Researcher: The target is a bacterial GIY-YIG nuclease family protein, with this sequence: MKLKRCIKDSKWRKALSDVYGVYVITDKNTGKQYVGSAYGENGIFGRWSAYLKKDGYDSNEYPNTKFRTLIKEEGFKYIENNFQYAIIEIFPKSELGKNKALDREKYWKKVLRTFENGYNAN

The starting minibinder is: QKSSSELPNVLLYLVFDPDDNDKERLEEKKKFLIEFVEKNVKDEEEKKQLIKAIRKIIDLMME

Predicted structure:
Amino acid sequence: MKLKRCIKDSKWRKALSDVYGVYVITDKNTGKQYVGSAYGENGIFGRWSAYLKKDGYDSNEYPNTKFRTLIKEEGFKYIENNFQYAIIEIFPKSELGKNKALDREKYWKKVLRTFENGYNAN
Amino acid sequence: QKSSSELPNVLLYLVFDPDDNDKERLEEKKKFLIEFVEKNVKDEEEKKQLIKAIRKIIDLMME
Repeated sequence: MKLKRCIKDSKWRKALSDVYGVYVITDKNTGKQYVGSAYGENGIFGRWSAYLKKDGYDSNEYPNTKFRTLIKEEGFKYIENNFQYAIIEIFPKSELGKNKALDREKYWKKVLRTFENGYNAN
Repeated sequence: QKSSSELPNVLLYLVFDPDDNDKERLEEKKKFLIEFVEKNVKDEEEKKQLIKAIRKIIDLMME
């Protein structure tokens, strides 16, 4: 809800584009979580803007069979109503920042068990 | 000596729904993280980027 408004705001877009990060998405209905990292040209904004759109789950750019199954079974409205977004860590937009974001993504996937009990998928 | 390539873990922990809108707590977090980055990040370009990001994101969260 608030995040949808934030990504339409130019100040928020720039702020979230200017950093790399590790983030968690929590399904408030089930407690299942997804851990991801953002190290692209548009930082956290680029990754989160894709997740806020139904069409973002239809593309092969960010394939995830668990998310696709969830949308098929529950509809995209389920994601709009239940997904909570949080930034865990931020990093500078640099090669070192990218490498650290990837390492910390692995760490948080293990700590939160998101492949076993959440939405992370190979 | 630590290498200039090392980066500390900047633990922001900001939740967007429900959002984190306790202004006193956010001000304390902002001050702590900026001081932490100033002490622990050696590369000046990376330090400047992180401080700017922390300030901007937390200030927007408090609006």

Modeller: All structures and outcomes here are computed, so the verdicts reflect predicted interfaces rather than measured affinities.

Researcher: What do the binder mutations Asn9Gln and Leu11Ser do?

Modeller: Predicted binding is essentially unchanged, so the starting design remains the reference for comparison. Asn9 hydrogen-bonds to target Lys100; Gln9 gives that up but reaches target Glu89 and stays against Arg104. The small Ser11 only grazes Glu89, where leucine rested. These loop positions seem tolerant, though a gain could be masking a loss.

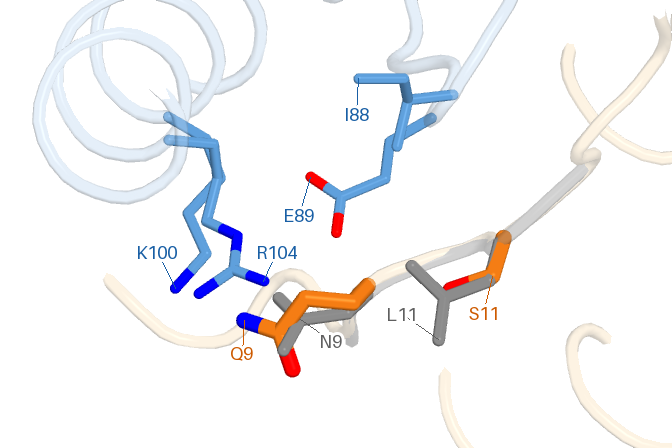
Asn9Gln and Leu11Ser near target Glu89, Lys100 and Arg104, with old side chains gray, new ones orange and target residues blue. Throughout, dashed lines are the polar contacts of just the one model drawn; only those that persist from model to model count as bonds in the text.

Researcher: How about Leu50Arg with Glu63Asp?

Modeller: This is expected to be a much weaker binder. Leu50, on the binder's third helix, covers target Ile90, Phe91 and Pro92. Arginine keeps only Phe91 and brings positive charge near target Lys100, while binder Val10 loses its hold on Ile90. Asp63 gains a salt bridge to target Lys11, apparently too little to offset disturbing a hydrophobic patch.

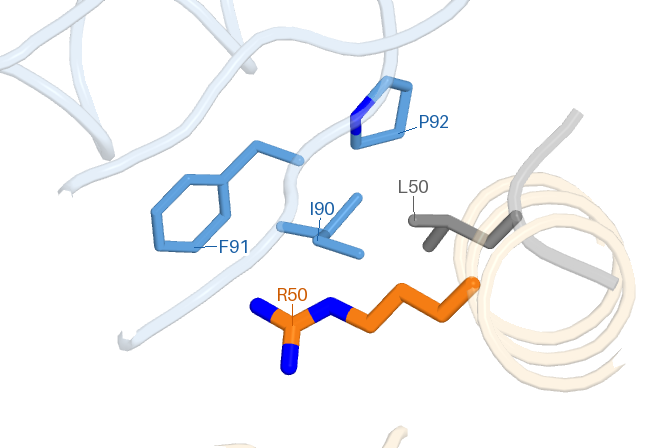
Leu50Arg beside target Ile90, Phe91 and Pro92.

Researcher: And Leu14Asn together with Asp19Tyr?

Modeller: Predicted binding drops sharply. Leu14 lies in the binder's strand, pairing its backbone with target Ile87. Asn14 loses that pairing, and neighbouring contacts loosen. Binder position 19 has no persistent target contact with either residue, so I suspect the asparagine, which generally suits strands poorly.

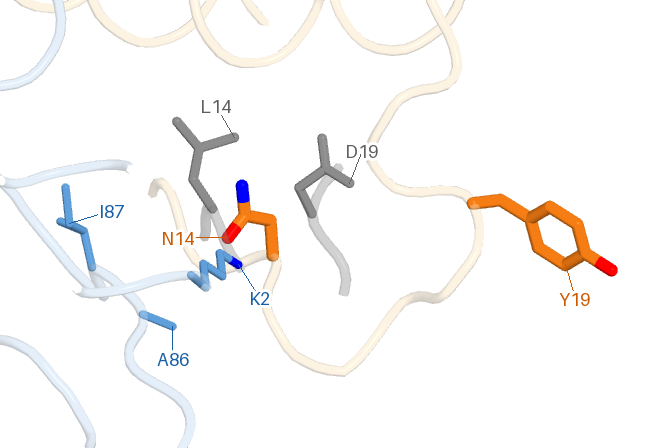
Leu14Asn and Asp19Tyr, with target Lys2, Ala86 and Ile87.

Researcher: What happens with Leu50Val and Met61Gln?

Modeller: The pair is predicted to weaken binding. The shorter Val50 still meets target Ile90 and Pro92 but misses Phe91. Further along the helix, Met61 lies against target Trp12, which polar Gln61 hardly reaches. Both mutations thin out hydrophobic contact, and either could be responsible.

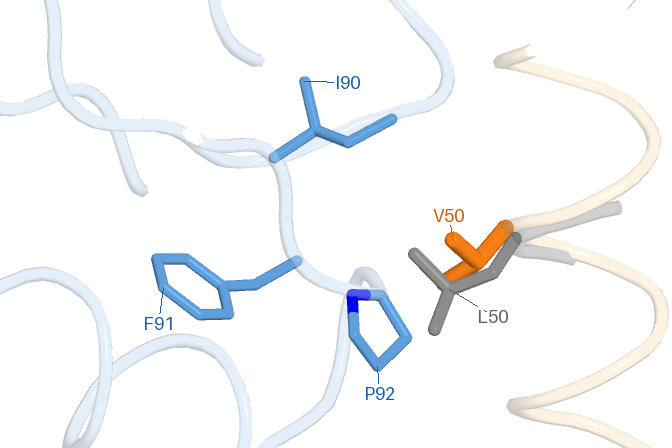
Leu50Val with target Ile90, Phe91 and Pro92.

Researcher: Suppose the design carries Leu14Ala and Leu60Phe.

Modeller: Predicted binding is greatly reduced, and the binder has no reliable placement, so the new contacts are unknown. Alanine removes most of a side chain from the strand that pairs with target Ile87. Phenylalanine adds bulk where Leu60 fits against target Lys11 and Trp12. Lost strand support and crowding are both plausible.

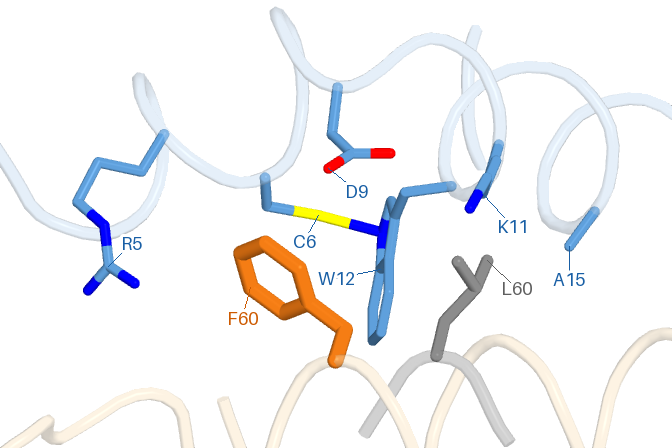
Leu60Phe among target Cys6, Lys11, Trp12 and Ala15.

Researcher: What about Ile54Met and Ile57Ser, both in the third helix?

Modeller: Again a far weaker binder is expected, with no dependable model of the complex. Ile57 rests on target Trp12, and a small, polar serine would cover that ring poorly. Ile54 only brushes target Ile90, but replacing it might disturb the binder's own packing.

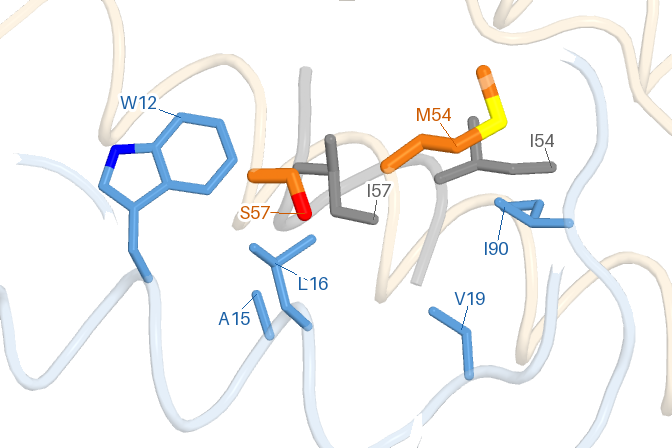
Ile54Met and Ile57Ser near target Trp12, Ala15, Leu16 and Ile90.

Researcher: How do Ala53Val and Ile54Arg fare?

Modeller: They are predicted to weaken binding severely, leaving the binder's position uncertain. In the reference, Ala53 just reaches target Val19 and Ile90, and Ile54 skims Ile90. Such light contacts explain little. Valine is less comfortable in helices than alanine, and arginine may bring charge into nonpolar surroundings, but those are guesses.

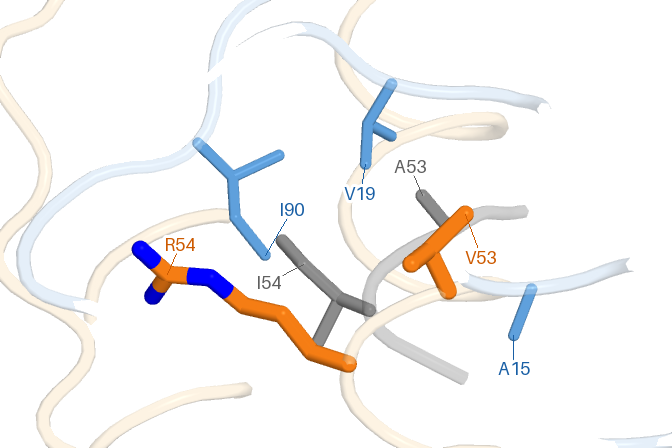
Ala53Val and Ile54Arg near target Ala15, Val19 and Ile90.

Researcher: What follows from Phe16Leu with Gln49Lys?

Modeller: A large fall in predicted binding. Phe16, on the binder's strand, sits in a pocket lined by target Leu3, Cys6, Trp12, Trp48, Tyr85 and Ile87. Leucine keeps the backbone hydrogen bond to Tyr85 but loses the packing against Tyr85 and Ile87. Lys49 preserves glutamine's contacts with target Pro92 and Lys93, so an underfilled pocket is the likelier cause.

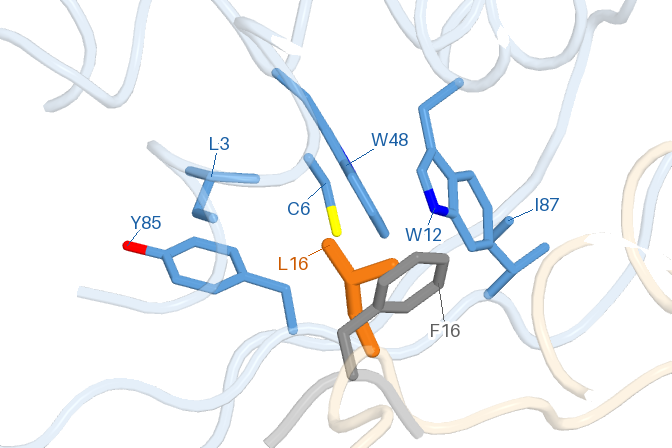
Phe16Leu amid target Leu3, Cys6, Trp12, Trp48, Tyr85 and Ile87.

Researcher: And Glu46Asp with Met61Ala?

Modeller: Predicted binding is improved, and this design becomes the reference. Asp46, in the third helix, keeps glutamate's hydrogen bond to target Ser94 and its contact with Pro92, using a shorter, less flexible side chain. Ala61 still touches target Trp12. Binder Lys56 gains a salt bridge to target Asp18, but that also appears in weaker designs, so the contacts don't fully explain the improvement.

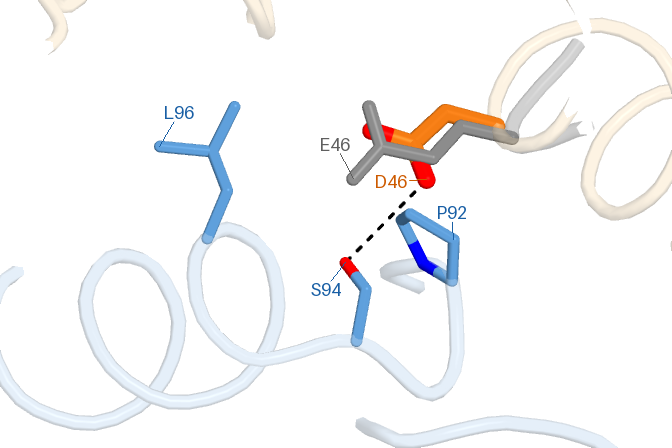
Glu46Asp beside target Pro92, Ser94 and Leu96.

Researcher: On that background, what do Asp17Asn and Gln49Tyr do?

Modeller: The result is expected to be a weaker binder. Asp17, just after the binder's strand, touches target Gln84, and Asn17 hydrogen-bonds to it. Tyr49 keeps glutamine's contacts with target Pro92 and Lys93 and adds a hydrogen bond to the backbone of target Asp18. These gains don't account for the decline, though losing a negative charge might matter.

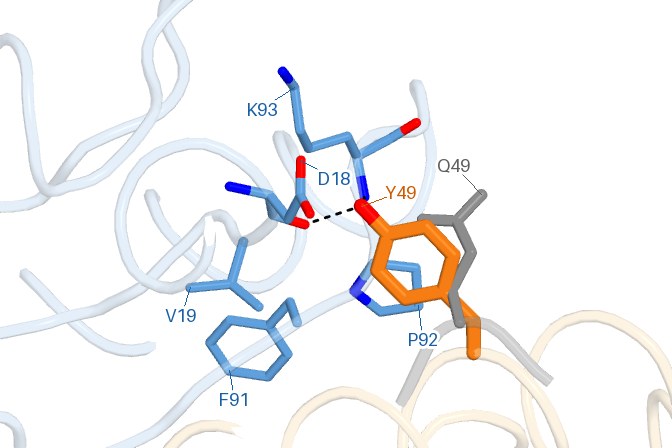
Gln49Tyr with target Asp18, Pro92 and Lys93.

Researcher: What if Leu7Phe and Leu12Phe go into the binder's loop?

Modeller: Predicted binding is reduced. Leu7 nestles against target Pro92, Leu96 and Lys100, and Phe7 trades Leu96 for Phe91. Phe12 adds target Ile90 to leucine's contact with Ile87. Between them, however, binder Val10 loses both its backbone hydrogen bond and its packing with Ile90. The rings may be pushing the loop out of place.

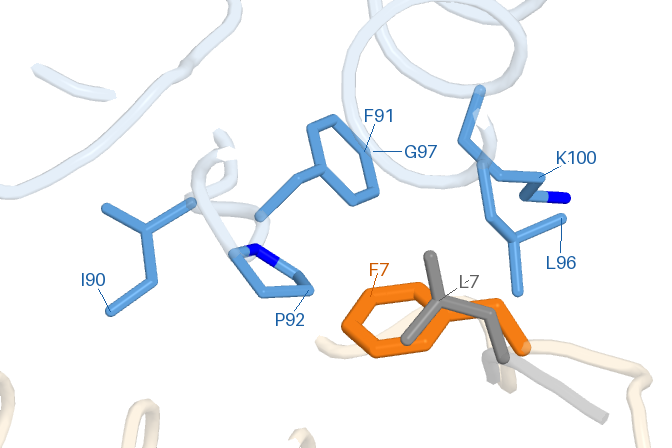
Leu7Phe near target Phe91, Pro92, Leu96 and Lys100.

Researcher: How does Leu7Trp with Lys56Leu compare?

Modeller: That combination is predicted to weaken binding. Trp7 touches the same residues as leucine, but the backbone hydrogen bond to target Lys100 disappears, as do binder Asn9's contacts with Lys100 and Arg104. Leu56 stays on target Ala15 and avoids lysine's repulsion with target Lys14, but forfeits the salt bridge to Asp18. Either mutation could carry the cost.

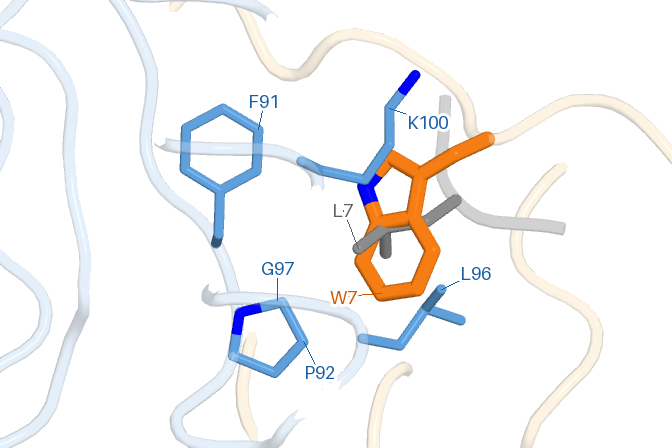
Leu7Trp beside target Pro92, Leu96 and Lys100.

Researcher: What about Asn9Pro and Leu11Arg?

Modeller: This design is expected to be a stronger binder and takes over as the reference. Arg11 keeps leucine's contact with target Glu89 and adds a salt bridge, despite the positive target Arg104 nearby. Pro9 leans on Glu89 and Arg104, although the hydrogen bonds from binder positions 7 and 9 to target Lys100 are lost. Charge pairing and a stiffer loop may both help; their shares can't be separated.

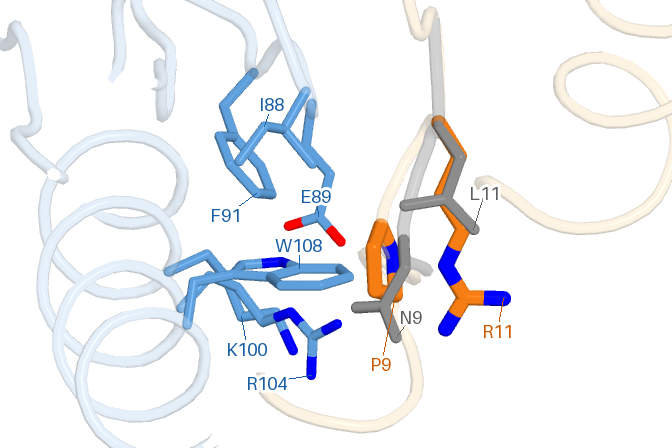
Asn9Pro and Leu11Arg with target Glu89, Lys100 and Arg104.

Researcher: From there, what do Leu7Lys and Asp46Ile give?

Modeller: Predicted binding is much reduced. Lys7 abandons leucine's contacts with target Pro92 and Leu96 and scarcely meets Lys100, whose charge it shares. Ile46 cannot make aspartate's hydrogen bond to target Ser94 and only grazes Pro92. Binder Leu50 also slips off target Ile90. Each mutation seems to bring the opposite chemistry to what its site prefers.

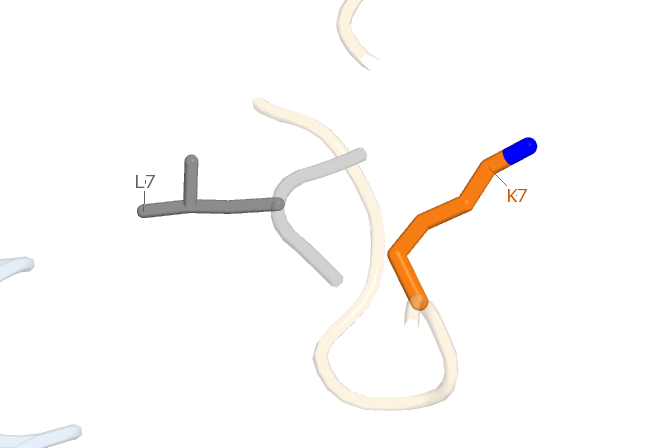
Leu7Lys, with the old binder laid onto the new pose and no target residue close enough to draw.

Researcher: And Arg11Val with Leu50Val?

Modeller: A considerably weaker binder is expected. Val11 touches target Glu89 but has no charge for the salt bridge. Val50 retains only target Pro92, losing Ile90 and Phe91, and binder Asp46 no longer bonds to target Ser94. This fits the earlier suggestion that valine is too short at position 50, though it again has a partner mutation.

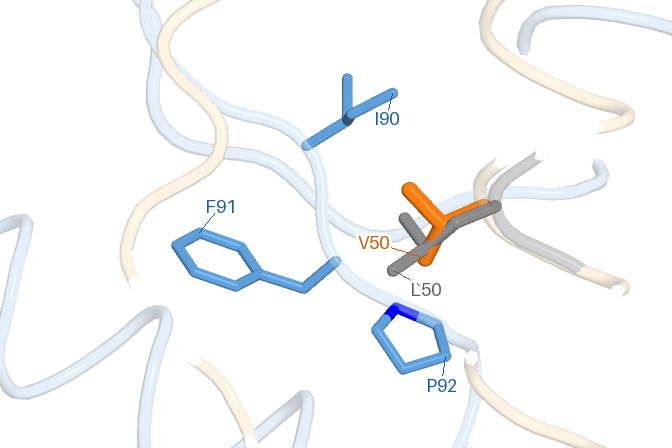
Leu50Val near target Ile90, Phe91 and Pro92.

Researcher: What is the effect of Leu12Gly and Leu60Met?

Modeller: They are predicted to weaken binding greatly, and no trustworthy arrangement emerges. Leu12 lies against target Ile87 and pairs its backbone with Ile88; glycine removes the side chain and probably loosens that stretch. Methionine looks a milder substitute for Leu60 against target Lys11 and Trp12, but it can't be cleared.

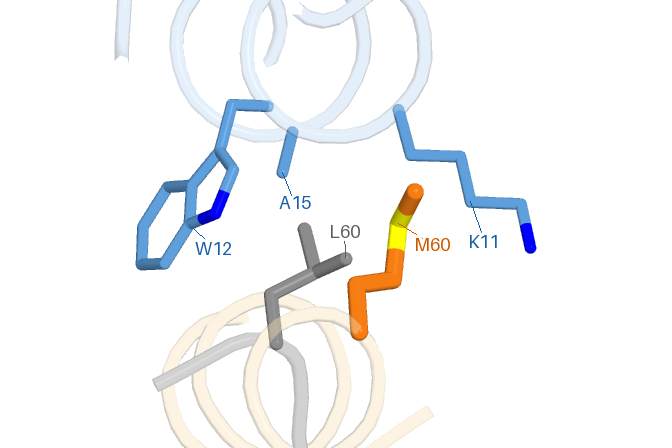
Leu60Met beside target Lys11, Trp12 and Ala15.

Researcher: How about Val10Arg with Phe16Leu?

Modeller: Predicted binding falls steeply, and the binder cannot be placed with confidence. Val10 holds target Ile90 through both packing and a backbone hydrogen bond, so arginine would put a long, charged group at a hydrophobic spot. Leu16 presumably underfills the pocket around target Trp48 and Tyr85, as before.

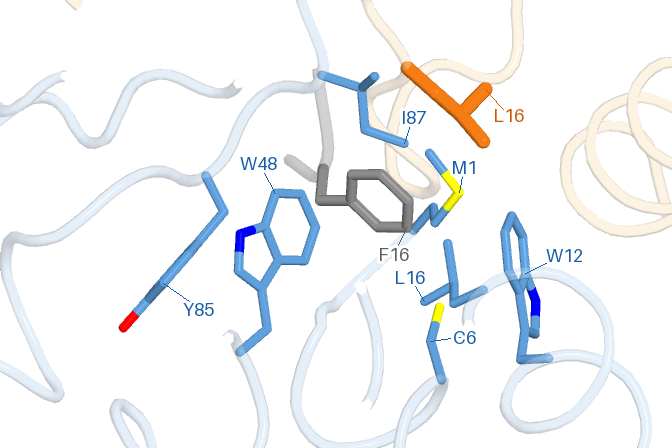
Phe16Leu, with the variant laid onto the earlier design's pose, among target Trp12, Trp48, Tyr85 and Ile87.

Researcher: What do Ser3Lys and Ala61Met do?

Modeller: Predicted binding stays about level, and the reference stands. Position 3, in the binder's first helix, only skims target Leu96 as either serine or lysine. Met61 keeps alanine's contact with target Trp12 but not with Met1. Since restoring methionine costs nothing evident here, alanine may not have driven the earlier gain.

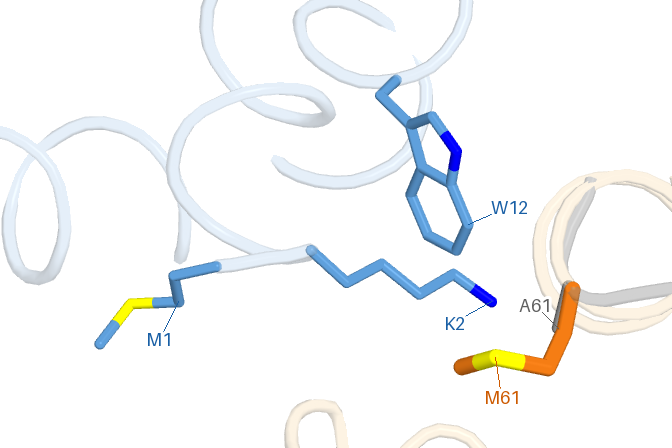
Ala61Met near target Met1, Lys2 and Trp12.

Researcher: And Asp17Met with Leu60Ile?

Modeller: Predicted binding is reduced. In the current reference, Asp17 forms a salt bridge with target Lys28 and a backbone hydrogen bond with target Met1, whereas Met17 makes no lasting contact. Ile60 still meets target Lys11 and Trp12, but binder Phe16 shifts from target Leu3 and Tyr85 toward Leu16. Losing the acid may matter, as with Asp17Asn, though isoleucine's branching could also contribute.

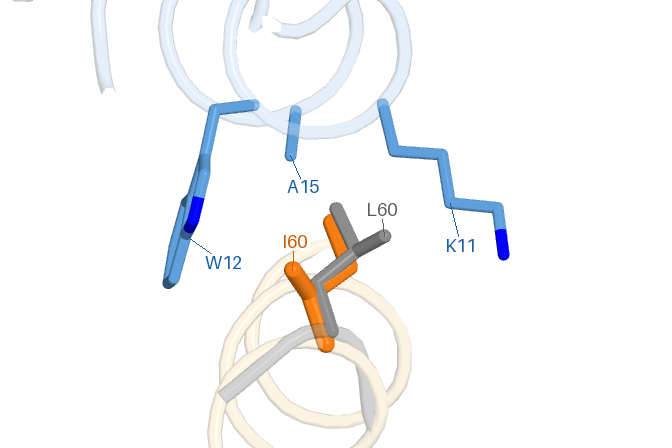
Leu60Ile with target Lys11, Trp12 and Ala15.

Researcher: Which design comes out best overall?

Modeller: The one carrying Asn9Pro, Leu11Arg, Glu46Asp and Met61Ala. It is expected to be a stronger binder than the start, and its interface is predicted with confidence.

Its sequence is: QKSSSELPPVRLYLVFDPDDNDKERLEEKKKFLIEFVEKNVKDEEDKKQLIKAIRKIIDLAME

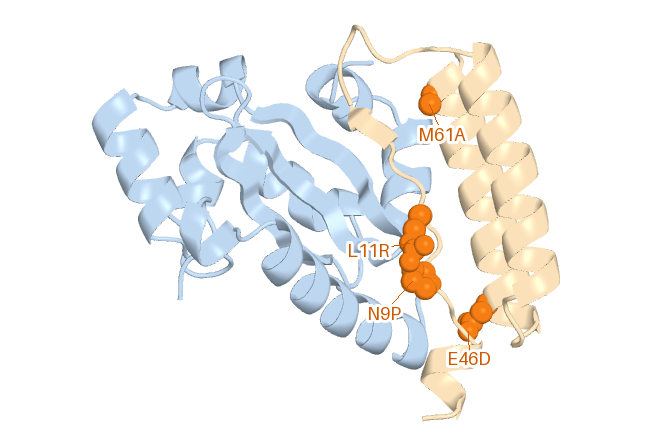
The final complex, with the target pale blue, the binder pale orange and side chains that differ from the start as orange spheres.

Researcher: So what does this target want from a binder?

Modeller: Mutations came in pairs, so individual preferences are inferences. The predictions favor an extended binder segment, from Val10 to Phe16, pairing its backbone with the target strand from Tyr85 to Ile90. They favor keeping Val10, Leu12 and Leu14 hydrophobic, and the aromatic Phe16 filling the pocket around target Trp12, Trp48 and Tyr85.

Around that segment, they favor leucines at binder positions 7 and 50 against the patch at target Pro92, and Ile57 and Leu60 over target Trp12, with Ala53 and Ile54 left alone. The favored polar partners are binder Arg11 for target Glu89, Asp17 for Lys28, Asp46 for Ser94 and possibly Lys56 for Asp18. Proline suits binder position 9, and position 61 accepts alanine or methionine.

The predictions disfavor shrinking the main hydrophobic anchors, placing charge on the nonpolar patches and putting large rings at binder position 7, even when a new side chain gains contacts of its own.